Designing a minibinder against NusB

The binder covers a mostly helical surface of the transcription antitermination protein NusB from a Rhodospirillaceae bacterium, where exposed phenylalanines and a glycine-rich stretch lie among polar and charged side chains. All structures and binding effects described here are computed, not measured.

Target sequence: MTNNRRQRQLARLAAVQALFQLEANGQTAASVIHEFKEFRLNQATREQEVTSVDRALFSQIVASVDREIRELDTKIEGVLVGGWTILRLDPTSRALLRAACFELKGSSVPARVIIKEYVDIAGGFGGKEETAFVNAALDTLARKIRQEEMSKRAEEGG

Starting binder sequence: MDDRERRAVKRLFRLQDRVMTLAYLARQAEQRGDPEEARRYRSRLREALADYRELLASILASGASDDAWRLVLRAQEFFASRFKPIEELARR

Co-folded model of the target and the binder:
Amino acid sequence: MTNNRRQRQLARLAAVQALFQLEANGQTAASVIHEFKEFRLNQATREQEVTSVDRALFSQIVASVDREIRELDTKIEGVLVGGWTILRLDPTSRALLRAACFELKGSSVPARVIIKEYVDIAGGFGGKEETAFVNAALDTLARKIRQEEMSKRAEEGG
Amino acid sequence: MDDRERRAVKRLFRLQDRVMTLAYLARQAEQRGDPEEARRYRSRLREALADYRELLASILASGASDDAWRLVLRAQEFFASRFKPIEELARR
């Protein structure tokens, strides 16, 4: 049970790394996905000799973000302070926000789950300031992209 | 890139991925309030970091091919950007 959640989280972690690499190197999405499947989607700990990554979710995130990048960047820029372009963000935060924004836009996973999972990834990579920024940006993105869902939760949590 | 070099690059990537996953799991354990589990993951993280540094140094000392360098540099841009926070986590 928790193994499936871990597999999806490892897929998200790998997707953020792949999206960073895609942008940094100018590779095609197909090339990055192939490289990761050959070299990078492996067991992660000695306690778990084989730790499966959800390869379908990984491929979906990387390919879809690459295909939809202009739309995703426009949505992300809509929540940045002072009209900042996404290019002023740290490259790791940029990759992370792109992946999370895609899931908010296109996944049936509840927004609160998507936000938590990507904030946890940000916490694994960076400090408290970066994590707080990601949390605030994703909360605002979710309120814009998933307006009806976020309204209902506000009333129920109330 | 010959078979020996290909195997070394694959090992390096597996160690890099292991480092990233152990860092993530250690921080997750801290957030859950499980300091014993966090300590175990940090201990394994320290080992993985040492193994990574040793293997990277060995590959560089052997005069890595251009193909191997391109693969390593692609992977390390992401890892290098996060390396300082991961080392700090490992020291806790």

The 92-residue binder meets this surface mainly through helices 1 and 3. Each trial alters the best design so far, and substitutions carry forward only where stated. Residues belong to the binder unless marked as the target's.

Problem 1. Arg44 in helix 2 grazes target Glu47, while Phe78 in helix 3 rests against target Gln17, Phe20, Thr92 and Phe125. Is R44K/F78L predicted to bind more strongly?

Solution. No, it is predicted to bind more weakly, and its pose is uncertain. Leucine may fill the aromatic patch less well, but neither substitution is tested alone.

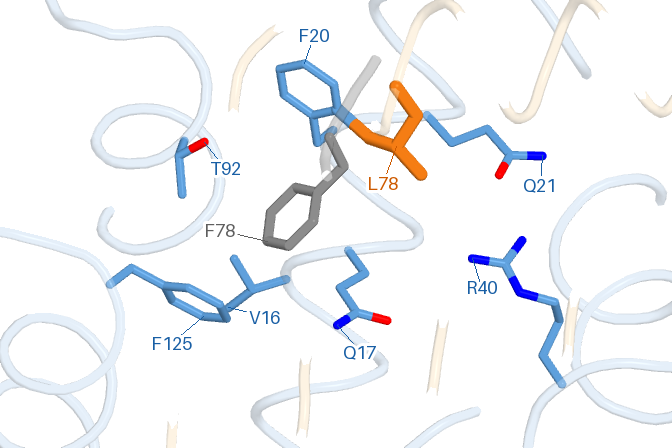
F78L, with the old side chain gray, the new one orange, and target residues including Phe20 and Phe125 blue. In every panel, a dashed line is a polar contact in that particular model; some don't hold up in repeat predictions, and the text doesn't count them.

Problem 2. Tyr24 in helix 1 hydrogen-bonds to target Gln9 and lies against target Asp120 and Ile121. Glu77 in helix 3 skims target Phe20, Ala24 and Asn25. Should Y24N/E77F be avoided?

Solution. Yes, predicted binding drops. No reliable pose emerges to distinguish lost packing at position 24 from unwelcome bulk at 77.

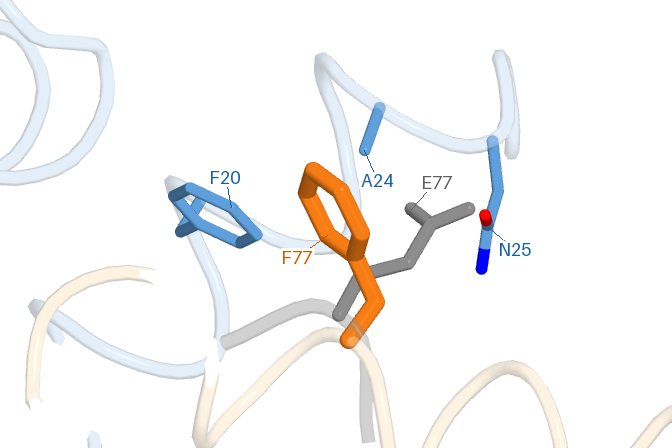
E77F laid onto the earlier design's pose, beside target Phe20, Ala24 and Asn25.

Problem 3. Leu25 in helix 1 brushes target Arg6 and Thr45, and Phe78 occupies the patch around target Phe20 and Phe125. Does L25F/F78L strengthen, weaken or preserve binding?

Solution. It weakens binding, by this prediction, and cannot be placed confidently. Its recurrence makes F78L a suspect, though an unproven one.

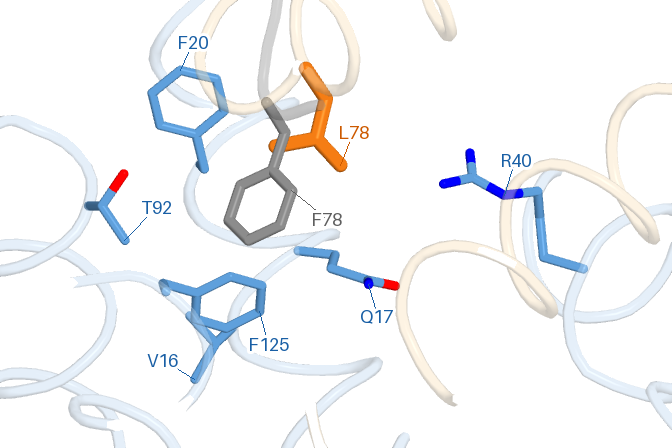
F78L among target Gln17, Phe20, Thr92 and Phe125.

Problem 4. Ala23 in helix 1 just reaches target Gly124. Would omitting A23V mean missing a better binder?

Solution. No, it is predicted to bind about the same. A slightly larger nonpolar group seems tolerable, although the pose is unresolved.

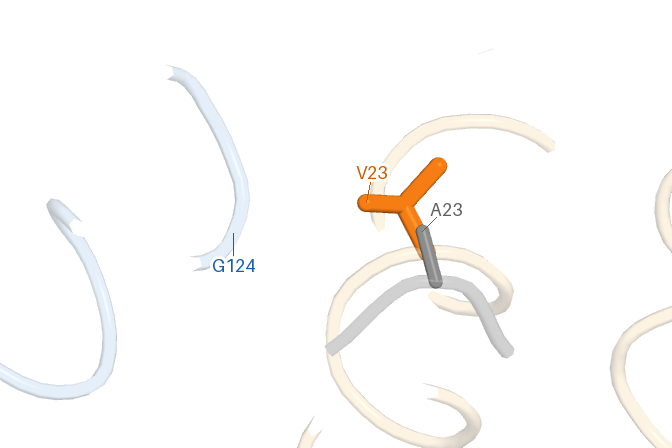
A23V beside target Gly124.

Problem 5. Arg18 in helix 1 lightly touches target Ala44. Is the R18N variant predicted to be the better binder?

Solution. No, it is predicted comparable. Asparagine only grazes target Ala44 and Thr45, suggesting a peripheral position.

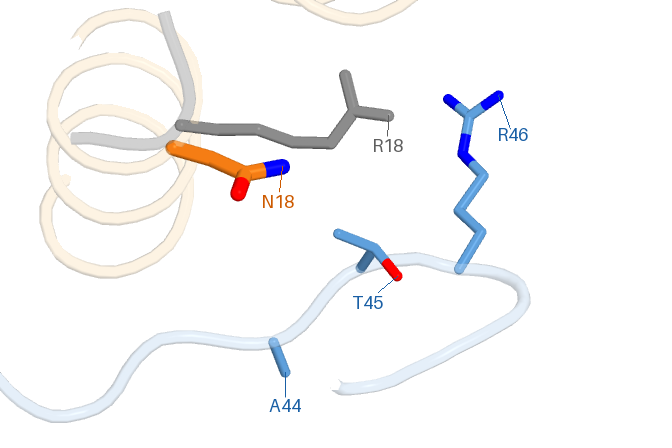
R18N near target Ala44, Thr45 and Arg46.

Problem 6. Phe13 in helix 1 leans on target Phe39 and Arg40, while Phe78 meets the patch around target Phe20. Is F13L/F78Q predicted to bind more strongly?

Solution. No, predicted binding is comparable, with no dependable pose. The contacts do not explain this tolerance, which cautions against calling Phe78 indispensable.

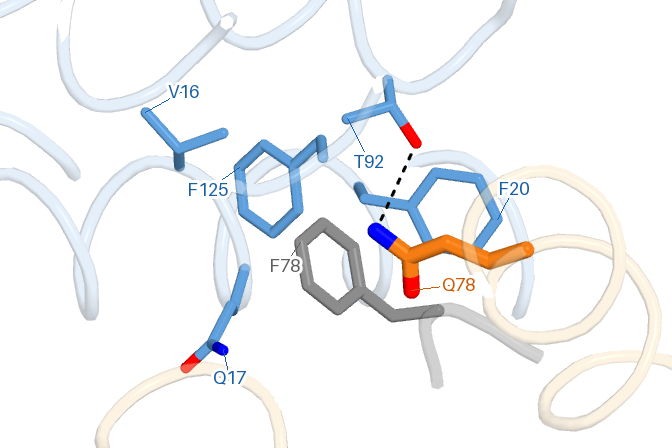
F78Q among target Gln17, Phe20, Thr92 and Phe125.

Problem 7. In helix 1, Met20 contacts target Phe125, and Tyr24 engages target Gln9, Asp120 and Ile121. Should M20L/Y24L be avoided?

Solution. No, it boosts predicted binding, and both substitutions carry forward. Leu20 fits against target Gln17 and Phe125, while Leu24 retains target Asp120 but gives up tyrosine's hydrogen bond. Elsewhere, Gln28 gains a hydrogen bond to target Asp120, and Met1 reaches target Phe39. The helix-favoring leucines may seat helix 1 better, though their contributions cannot be separated.

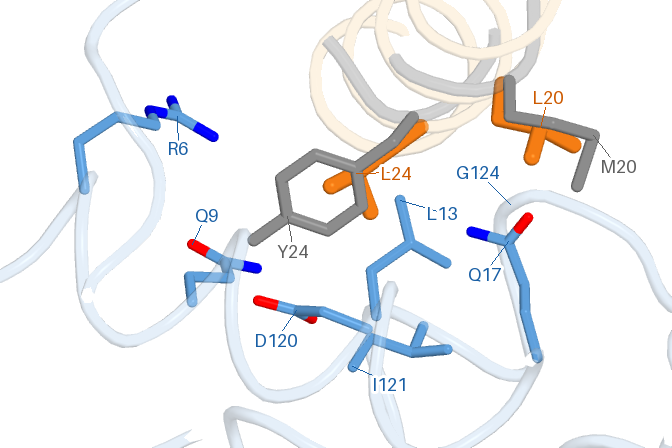
M20L/Y24L near target Gln9, Gln17, Asp120 and Ile121.

Problem 8. Arg74 in helix 3 lies along target Gln21, Asn25 and Gln27 and forms a salt bridge with target Glu35. Does R74Q strengthen, weaken or preserve binding?

Solution. It weakens computed binding. Gln74 keeps only target Gln21 and Asn25. Arg70 now pairs with target Glu35, but apparently cannot make up for the lost reach and charge.

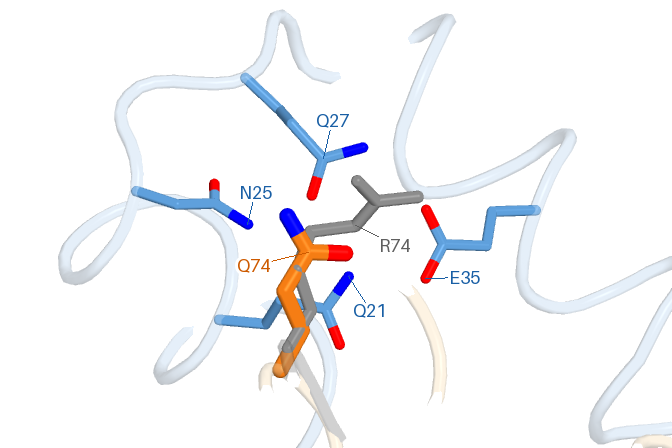
R74Q beside target Gln21, Asn25, Gln27 and Glu35.

Problem 9. Leu71 in helix 3 sits against target Glu35 and Phe39, a turn from the Arg74 salt bridge. Would omitting L71M/R74V mean missing a better binder?

Solution. No, modelled binding declines. Met71 keeps leucine's partners, whereas Val74 loses target Gln27 and Glu35. Fresh contacts from Asp17 and Arg44 do not rescue it, and removing Arg74 is again the likely cost.

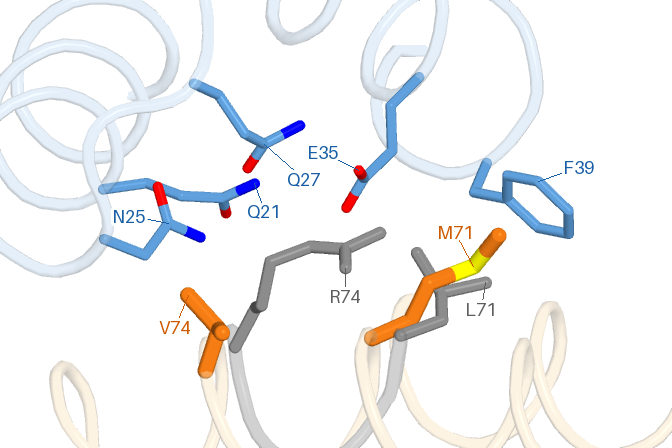
L71M/R74V near target Gln21, Asn25, Glu35 and Phe39.

Problem 10. Ser81 in helix 3 brushes target Thr92. Is the S81E variant predicted to be the better binder?

Solution. No, it is predicted comparable. Glu81 only skims target Phe20, Pro91 and Thr92, probably too lightly to matter. Asp17 loses its salt bridge to target Arg40 without evident cost.

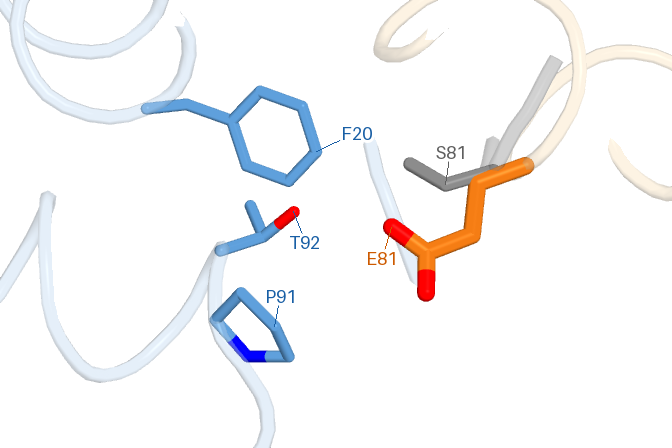
S81E near target Phe20, Pro91 and Thr92.

Problem 11. Phe78 contacts target Gln17, Phe20 and Phe125. Arg82, also in helix 3, forms salt bridges with target Asp90 and Glu130, touches target Thr92 and Phe125, and hydrogen-bonds to the latter's backbone. Is F78V/R82N predicted to bind more strongly?

Solution. No, it is predicted to bind far more weakly, and its placement is uncertain. Shortening both neighbors plausibly strips away the packing around target Phe125.

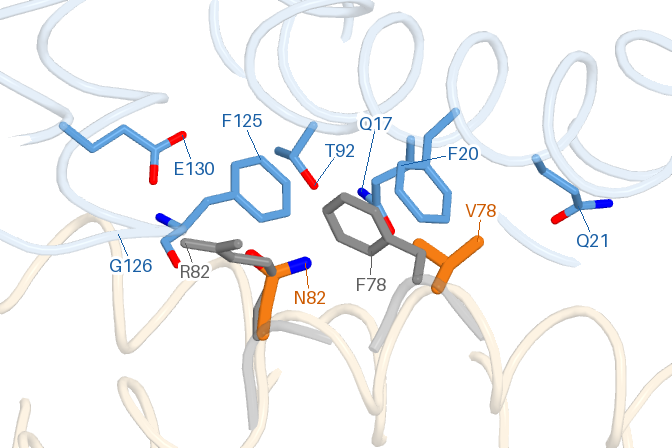
F78V/R82N among target Phe20, Thr92, Phe125 and Glu130.

Problem 12. Arg82 lies against target Phe125 while pairing with target Asp90 and Glu130. Should R82D be avoided?

Solution. Yes, expected binding drops. Asp82 still touches target Phe125 and hydrogen-bonds to target Thr92, but loses the salt bridges and brings negative charge near target Glu130. Repulsion probably contributes.

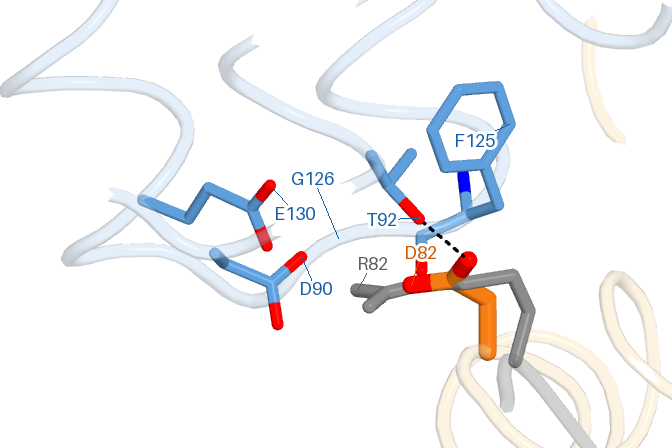
R82D near target Asp90, Thr92, Phe125 and Glu130.

Problem 13. Ala23 grazes target Gly124, and Leu24 rests on target Asp120. Does A23I/L24A strengthen, weaken or preserve binding?

Solution. It weakens binding, by this prediction. Ile23 still scarcely reaches target Gly124, Ala24 has no steady partner, and Gln28 loses its hydrogen bond to target Asp120. Alanine is probably too short at position 24, though isoleucine may share the blame.

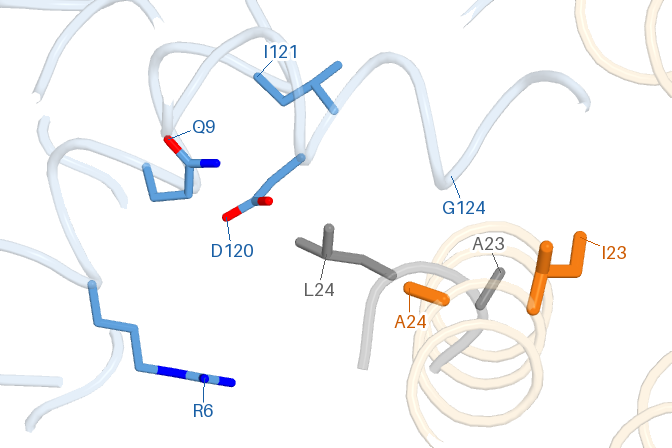
A23I/L24A beside target Asp120, Ile121 and Gly124.

Problem 14. Ala23 offers only a methyl group toward target Gly124. Would omitting A23E mean missing a better binder?

Solution. No, predicted binding declines. Glu23 makes the same faint contact, so contacts leave the decline unexplained. One possibility is that its charge sheds water without finding a partner.

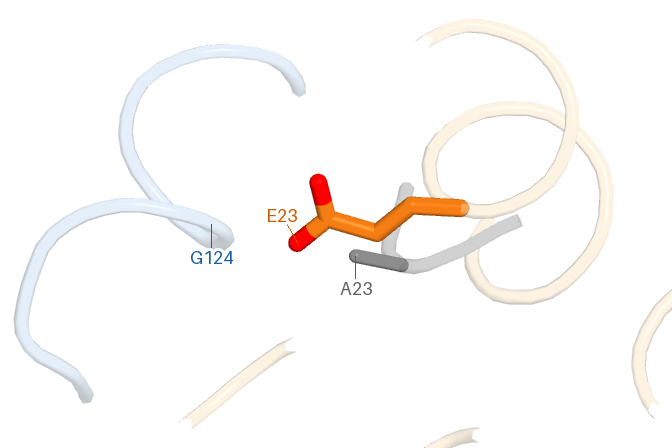
A23E beside target Gly124.

Problem 15. Gln16 in helix 1 lightly touches target Gln17 and Arg40. Is the Q16R variant predicted to be the better binder?

Solution. No, it is predicted worse. Arg16 places positive charge close to target Arg40, which likely repels it.

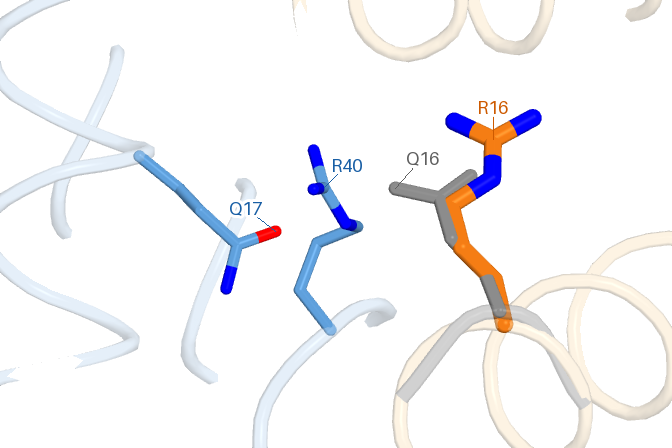
Q16R near target Gln17 and Arg40.

Problem 16. In the best design so far, Glu77 lies against target Phe20. Is E77Q predicted to bind more strongly?

Solution. Yes, it is predicted to bind far more strongly, and it carries forward. Gln77 hydrogen-bonds to target Asn25, and Leu24 reaches target Gln9, although Asp17 loses its salt bridge to target Arg40. A neutral amide, able to donate and accept hydrogen bonds, probably suits this partly aromatic edge better than a carboxylate.

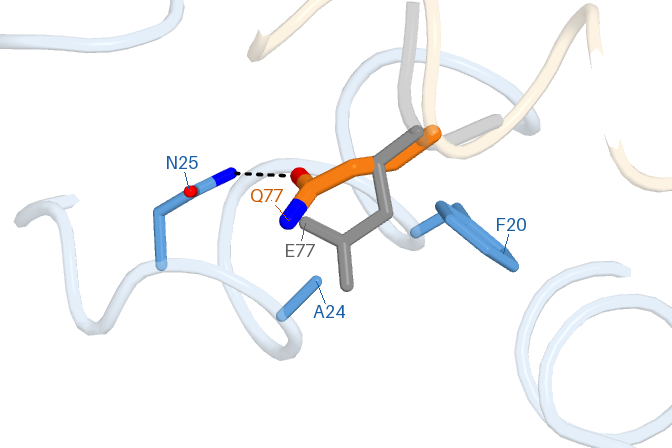
E77Q beside target Phe20, Ala24 and Asn25.

Problem 17. In helix 1, Leu25 brushes target Arg6, while Arg27 covers target Gly123 and Gly124 and hydrogen-bonds to the former's backbone. Should L25F/R27Y be avoided?

Solution. No, it greatly boosts predicted binding, and both substitutions are kept. Phe25 settles against target Arg6, and Tyr27 against target Asp120 and Gly123. Ala23 and Pro85 gain packing with target Gly124 and Gly126, respectively. The improvement comes despite Arg82 losing its salt bridges and Arg92 approaching the like-charged target Lys128. Flat rings plausibly suit arginine and exposed glycine backbone, but neither substitution can be credited alone, and L25F fares worse when paired with F78L.

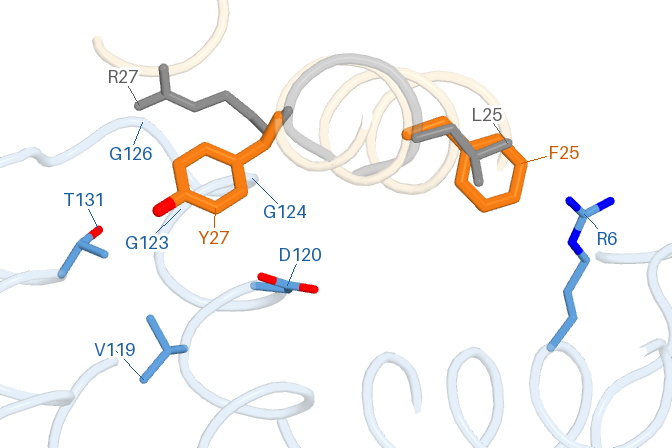
L25F/R27Y near target Arg6, Asp120, Gly123 and Gly124.

The best design overall carries M20L/Y24L/L25F/R27Y/E77Q. It is predicted to bind far better than the start, with a confidently modelled interface.

Final binder sequence: MDDRERRAVKRLFRLQDRVLTLALFAYQAEQRGDPEEARRYRSRLREALADYRELLASILASGASDDAWRLVLRAQQFFASRFKPIEELARR

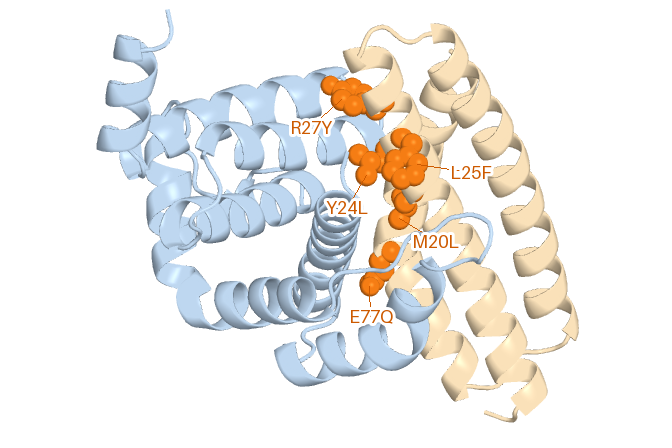
The whole final complex, with the target pale blue, the binder pale orange, and side chains that differ from the start as orange spheres.

On helix 1, the predictions favor leucines at 20 and 24, against target Phe125 and Asp120, and aromatic rings at 25 and 27, against target Arg6 and Gly123, each supported as a pair. Gln28 adds a hydrogen bond, and a small nonpolar residue suffices at 23. Phe13 joins Leu71 of helix 3 in covering target Phe39, though neither is shown to be essential.

On helix 3, they favor a long positive side chain at 74 for target Glu35, a neutral amide at 77 for target Asn25, and Phe78 with Arg82 around target Phe125. They argue against arginine at 16, negative charge at 23, 77 or 82, shortening Arg74, and especially shrinking 78 and 82 together. Very short side chains at 24 are also suspect.